Student: The target is the bacterial multiple antibiotic resistance protein MarA: MSRRNTDAITIHSILDWIEDNLESPLSLEKVSERSGYSKWHLQRMFKKETGHSLGQYIRSRKMTEIAQKLKESNEPILYLAERYGFESQQTLTRTFKITLMFRRINTG

The starting nanobody, numbered sequentially, is: QVQLVESGGGVVQPGRSLRLSCAASGFKKKISPMGWYRQAPGKQRELVASISRTERFTNYADSVKGRFTISRDNSKNTMYLQMNSLKPEDTAVYYCATDELGESGPELESHWGQGTQVTVSS

A model of the two together, with the target as the first chain:
Amino acid sequence: MSRRNTDAITIHSILDWIEDNLESPLSLEKVSERSGYSKWHLQRMFKKETGHSLGQYIRSRKMTEIAQKLKESNEPILYLAERYGFESQQTLTRTFKITLMFRRINTG
Amino acid sequence: QVQLVESGGGVVQPGRSLRLSCAASGFKKKISPMGWYRQAPGKQRELVASISRTERFTNYADSVKGRFTISRDNSKNTMYLQMNSLKPEDTAVYYCATDELGESGPELESHWGQGTQVTVSS
């Protein structure tokens, strides 16, 4: 039986869980299962709280973390793509377009 | 044993300020988001403010926006509520609370403090 709490503190719990799982494949289905909310309610709540859909939010957070690691280490972009669950280096590079244009990212 | 201990409540005149603190201990993993609730006599308990573990997200009740500020110090596992421009309507017992997703599933793990009284009157 589901116990629902729609207060902002509960949404923040989901956000904190996402932060702890950025280095694994995350999907709307997985977040729905873990949180007990339907996919529809998750999308509404995330849009209200973050201004983004769940997928956009997760992608944005992963990109921010990857950008930080590229600044702080020499990890190859291909390795980071696999680690953060992107299907290919090409997908990551395309998503990273602005950053790669302004910041030379070595090795990939 | 998980424990949340509030402090900083008291009696003040309208327009004055108070700062509430909530010290958390006994957690076995990262401290979840934290929030302040309040309950005035004859009213339902309401969320006043909440803050995510990373501090990226805060939320405020409309009645306190611009006057109250939530913050936290994760190195001390302590949350704060700075309450400025206090009004008689802010009179309530204030509770520190946390919710977190259970490690294995969707069950929320809720923890509450015992509360601290805030009274705003002339």

Tutor: Every structure and binding effect here is computed, and none is measured.

Student: What does I51→L do in the binder's CDR2?

Tutor: The starting design has no reliable pose, so I51 has no known partners. The mutant ranks lower and is also unplaced. Leucine only moves a branch along the side chain, and no contacts explain why that matters.

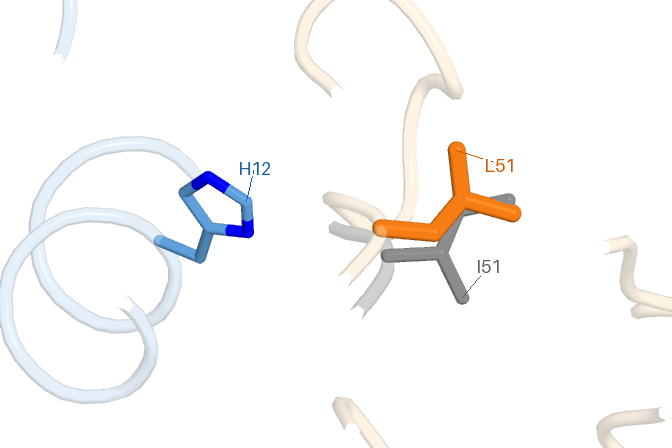
I51→L is shown near target H12, with the old side chain gray, the new one orange and the target blue. Dashes in these pictures mark polar contacts in a single prediction; only those that persist from model to model count as bonds in the text.

Student: What about R53→H in CDR2, with D99→L and G105→E in CDR3?

Tutor: None of the old residues can be placed against the target. This mutant scores below its parent, the starting design. Its pose is uncertain too, and the three effects cannot be separated.

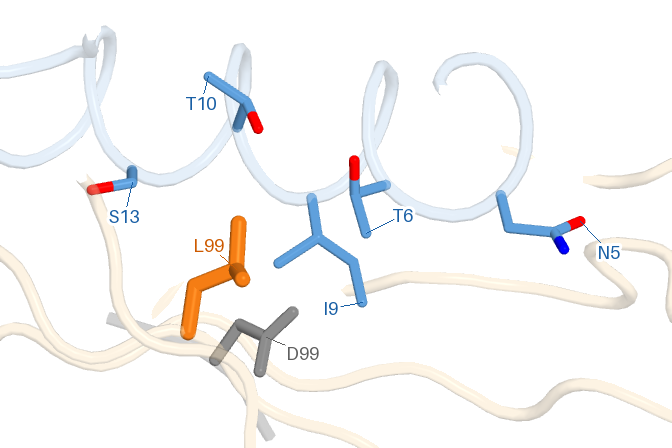
D99→L is shown with target N5, T6, I9, T10 and S13.

Student: And R53→L alone?

Tutor: The partners of binder R53 are still unknown. The mutant underperforms in silico and finds no settled pose. Losing a charged, hydrogen-bonding side chain may be the cost.

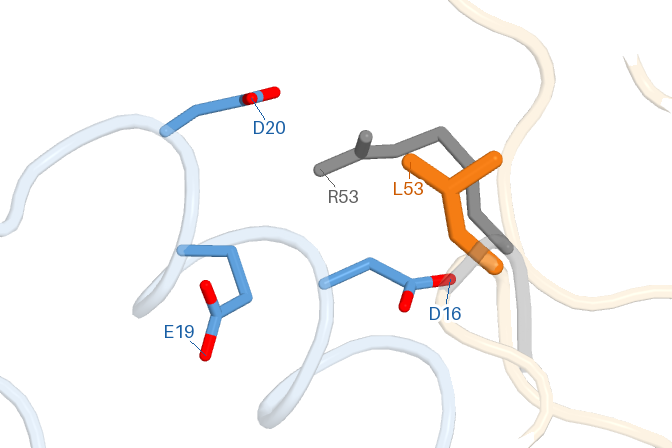
R53→L appears beside target D16, E19 and D20.

Student: Suppose we combine P33→A in CDR1, S52→T in CDR2 and G105→D in CDR3.

Tutor: Again there are no dependable contacts to start from. The mutant ranks higher and becomes the parent, now with a defined pose. Binder A33 rests on target H12 and S13, and its backbone hydrogen-bonds to target D16. Binder T52 meets target H12 and L15, while the D105 backbone bonds to target R34. Alanine has a backbone NH that proline lacks, which may help, but no single change can take the credit.

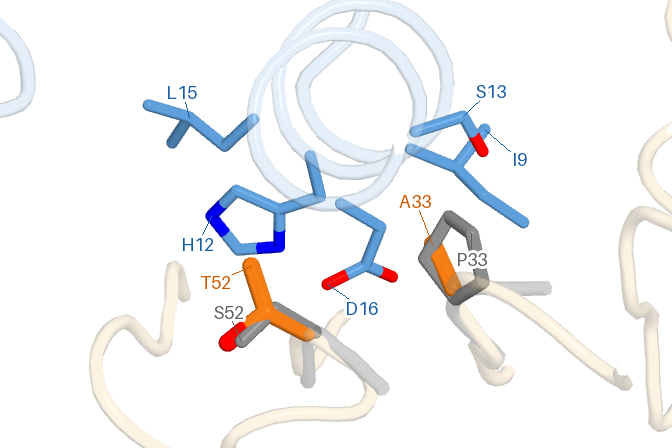
P33→A and S52→T are shown with target I9, H12, S13, L15 and D16.

Student: How does T58→G in CDR2 fare?

Tutor: Binder T58 only grazes target H12 and E49. The mutant is predicted to bind worse, and its placement becomes uncertain. Threonine suits a beta strand, so glycine may loosen this part of the binder.

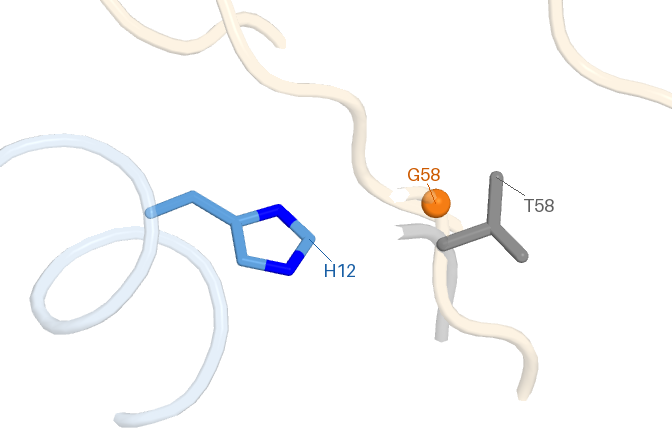
T58→G is shown near target H12.

Student: What about T98→N at the base of CDR3?

Tutor: Binder T98 brushes target I9. The mutant outperforms the parent in silico, so the change is kept. N98 has no lasting target contact, but binder D99 now lies against target I9, and binder L101 against target I14 and S35. The backbone bond from binder D105 to target R34 is lost. The benefit seems indirect, perhaps a repositioning of the loop.

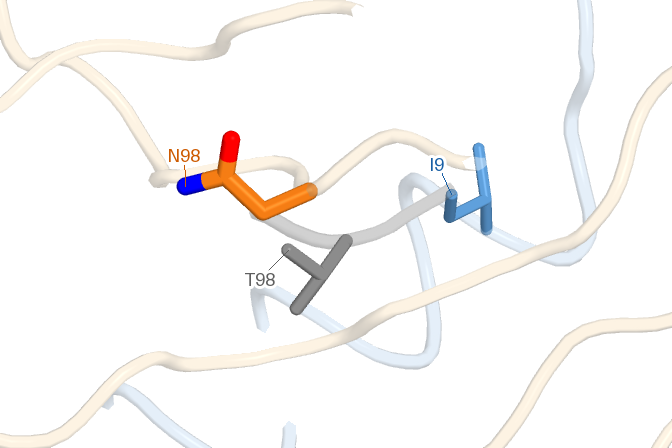
T98→N appears with target I9.

Student: What happens with S32→Y in CDR1?

Tutor: Binder S32 lightly touches target D16. The mutant ranks far lower, with no trustworthy pose. An aromatic ring may be too bulky this close to the target helix.

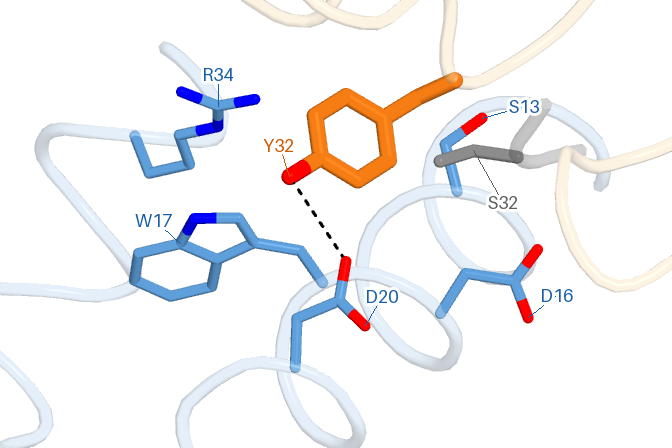
S32→Y is shown among target S13, D16, W17, D20 and R34.

Student: And D99→L by itself, on this parent?

Tutor: Binder D99 forms a salt bridge with target R4, sits against target I9 and S13, and hydrogen-bonds to that serine. The mutant scores far below the parent and cannot be placed reliably. Leucine is similar in shape but makes neither polar interaction, which probably accounts for the drop.

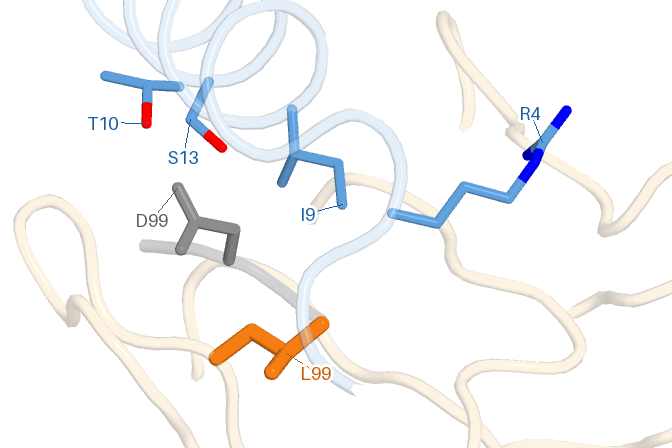
D99→L appears with target R4, I9, T10 and S13.

Student: What does N98→E do?

Tutor: Binder N98 has no consistent partner on the target. The mutant is predicted to bind much worse, and the pose becomes unclear. Direct contacts do not explain this, though a longer, charged side chain might disturb the base of CDR3.

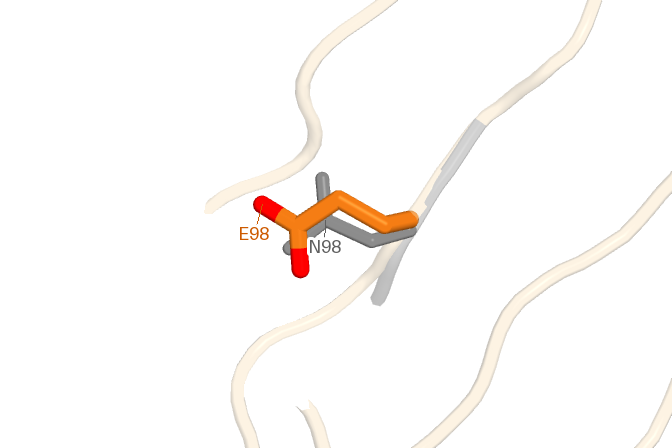
N98→E is laid onto the parent's pose, with no target residue near enough to draw.

Student: How about R53→D and F57→Y in CDR2, plus S110→E in CDR3?

Tutor: Binder R53 makes a salt bridge with target D20 and holds target D16 through packing and a backbone hydrogen bond. Binder F57 nestles among target H12, L15, T50 and Y57, while S110 has no stable contact. The mutant underperforms heavily in silico and lacks a clear pose. Aspartate facing two target acids is a plausible cause, but the other changes may contribute.

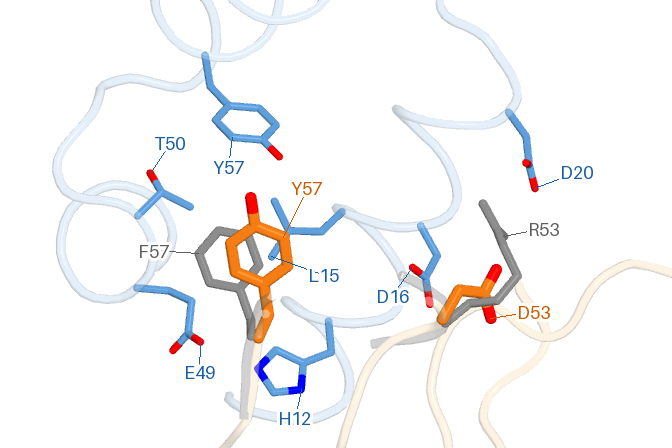
F57→Y and R53→D are laid onto the parent's pose near target H12, L15, D16, D20, T50 and Y57.

Student: What comes of P106→G in CDR3?

Tutor: Binder P106 makes no sustained contact with the target. The mutant scores above the parent and replaces it. G106 forms a backbone-to-backbone hydrogen bond with target R34. Binder D99 gains a hydrogen bond to target T10, and binder D105 settles against target E33 and R34, although binder L101 leaves target I14 and S35. Glycine's flexibility and free NH probably help the loop meet the end of that helix.

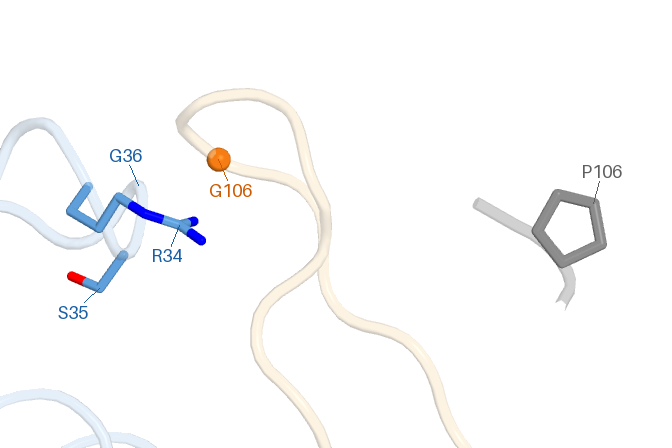
P106→G is shown with target R34, S35 and G36, with the old binder laid onto the new pose.

Student: And A33→K in CDR1?

Tutor: Binder A33 fits against target I9, H12 and S13, with its backbone bonded to target D16. The mutant ranks much lower and has no convincing pose. A space that suits a methyl group is probably too tight for a long, charged lysine.

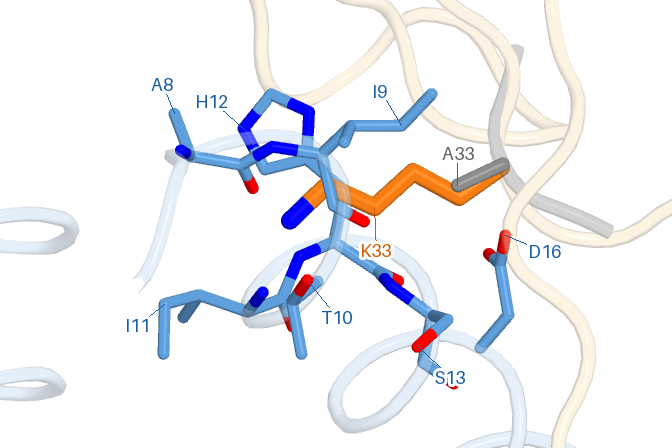
A33→K is laid onto the parent's pose among target I9, H12, S13 and D16.

Student: What about D105→P in CDR3?

Tutor: Binder D105 leans on target E33 and R34, close to the like charge of that glutamate. The mutant ranks about level with the parent, which stays. Proline only skims those two residues, so relief from repulsion may offset the lost packing.

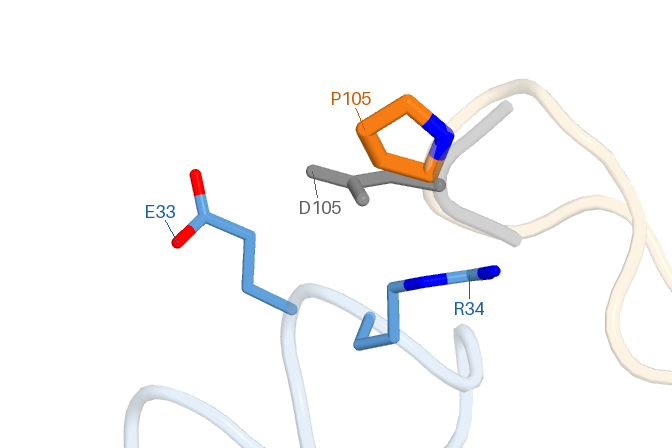
D105→P appears beside target E33 and R34.

Student: Suppose G35→A in CDR1 comes with D99→R and E103→A in CDR3.

Tutor: Binder G35 just reaches target I9, and binder E103 just reaches target R34. Binder D99 contacts target I9 and hydrogen-bonds to target T10. The mutant scores about the same, so the parent is retained. Binder A35 now presses on I9, while R99 keeps both of aspartate's contacts and adds target S13. A103 has no steady partner. In the binder's framework, Y37 loses its packing with target D7 and I9, and L47 with D7. Gains and losses may cancel, and hydrogen bonding may matter more at position 99 than the sign of the charge.

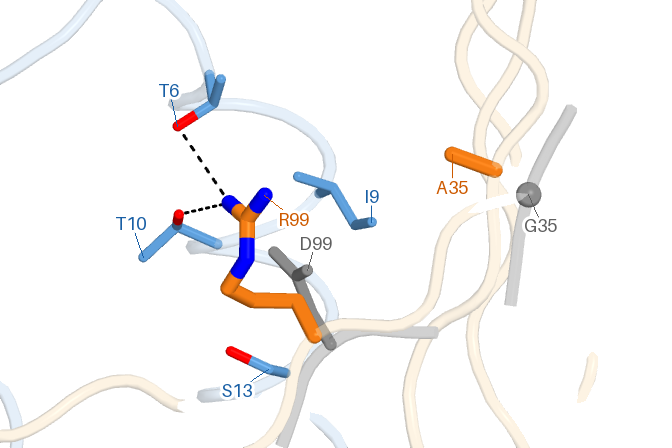
D99→R and G35→A are shown with target T6, I9, T10 and S13.

Student: What about S50→D and R53→I in CDR2, with G102→Y in CDR3?

Tutor: Binder S50 touches target I9 and hydrogen-bonds to target H12. Binder R53 engages target D16 and D20, and the G102 backbone bonds to target R34. Predicted binding is far worse, with no dependable pose. A buried charge at 50, a lost salt bridge at 53 or crowding at 102 could each be responsible.

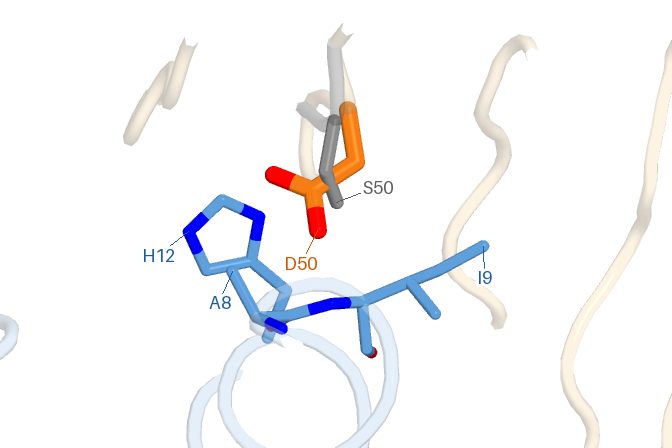
S50→D is laid onto the parent's pose near target A8, I9 and H12.

Student: How does F57→I do in CDR2?

Tutor: The binder's ring lies among target H12, L15, T50 and Y57. This mutant scores far below the parent. Isoleucine still reaches H12, L15 and Y57, but loses target T50. Being hydrophobic is apparently not enough, and the patch probably needs a broad, flat ring to cover it.

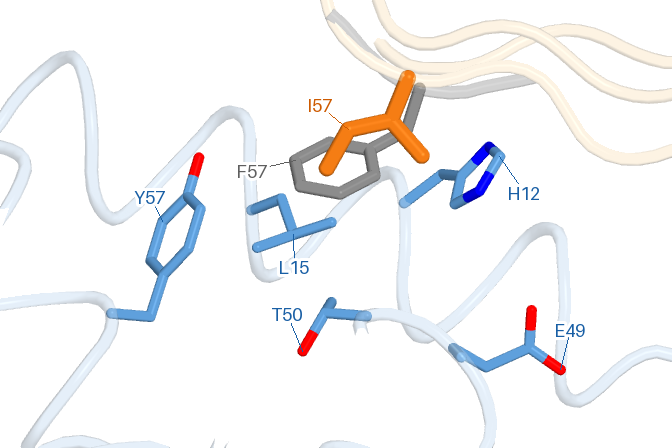
F57→I is shown among target H12, L15, E49, T50 and Y57.

Student: And S50→Y in CDR2, with D99→P and S104→D in CDR3?

Tutor: Binder S50 and D99 both contact target I9, and hydrogen-bond to target H12 and T10 respectively. Binder S104 grazes target R34. The mutant ranks far lower, and its placement is unresolved. Tyrosine may crowd the helix, and proline cannot make aspartate's side-chain bond, but no change is tested alone.

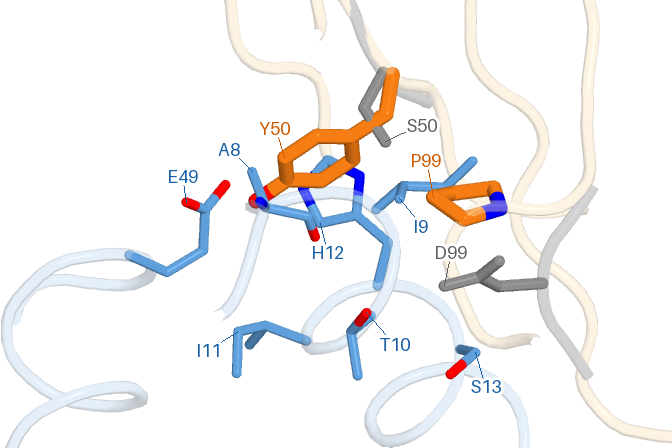
S50→Y and D99→P are laid onto the parent's pose near target I9, T10, H12 and E49.

Student: What does D99→I do alone?

Tutor: Binder D99 combines packing against target I9 with its bond to target T10. The mutant underperforms in silico and adopts a different pose. Isoleucine keeps the I9 contact without the hydrogen bond. Together with the leucine and arginine mutants, this suggests that the position favors a polar tip.

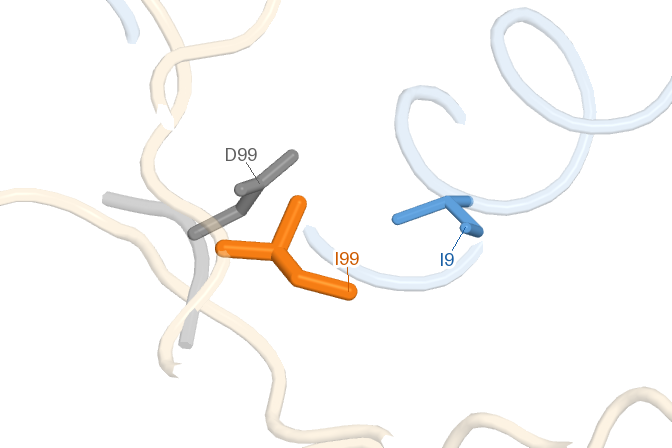
D99→I is shown with target I9, with the old binder laid onto the new pose.

Student: What about L101→T in CDR3?

Tutor: Binder L101 lies against target W17 and R34. The mutant is predicted to bind far worse. Threonine only brushes target S13 and R34, and binder Y37 and L47 lose their hold on target D7. A shorter, more polar side chain probably cannot cover the tryptophan, and the effect seems to spread to the framework.

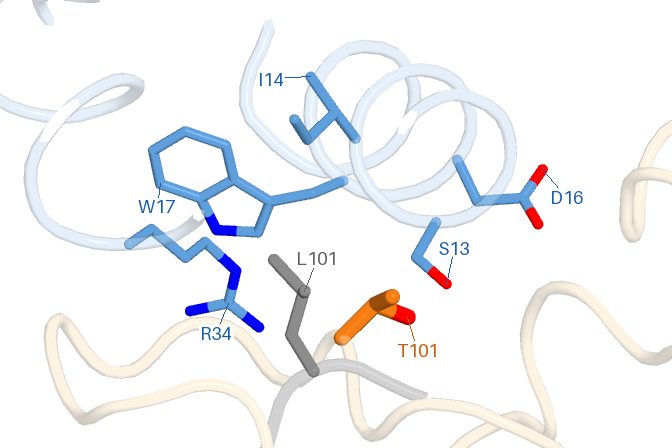
L101→T appears with target S13, I14, D16, W17 and R34.

Student: Which design comes out best overall?

Tutor: The one carrying P33→A, S52→T, T98→N, G105→D and P106→G. It ranks far higher than the start and has a confidently predicted interface. Its sequence is: QVQLVESGGGVVQPGRSLRLSCAASGFKKKISAMGWYRQAPGKQRELVASITRTERFTNYADSVKGRFTISRDNSKNTMYLQMNSLKPEDTAVYYCANDELGESDGELESHWGQGTQVTVSS

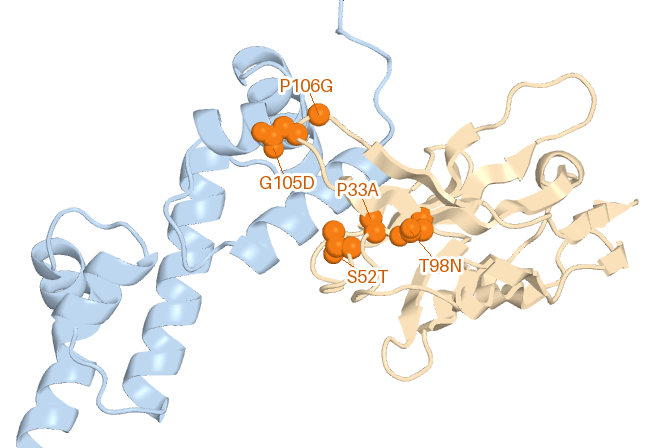
The final complex is shown with the target pale blue, the binder pale orange and the side chains that differ from the start as orange spheres.

Student: So what does this target want from a binder?

Tutor: The predictions favor a close fit along the target helix bearing I9, H12, S13 and D16, using small binder residues: S32, A33, S50 and T52. They favor two hydrophobic anchors, binder F57 against target H12, L15, T50 and Y57, and binder L101 against target W17 and R34.

The favored polar contacts pair binder R53 with target D16 and D20, and a hydrogen-bonding side chain at binder 99 with target T10. Binder glycines 102 and 106 offer their backbones to target R34, while N98 seems to help indirectly. The model also places binder Y37 and L47 on target D7, binder R56 on target E19 and binder N59 on target E49, though no mutant changes them.

Binder position 105 tolerates either aspartate or proline. The predictions argue against bulk at 32 or 33, glycine at 58, glutamate at 98, a purely hydrophobic residue at 99, and shrinking either anchor.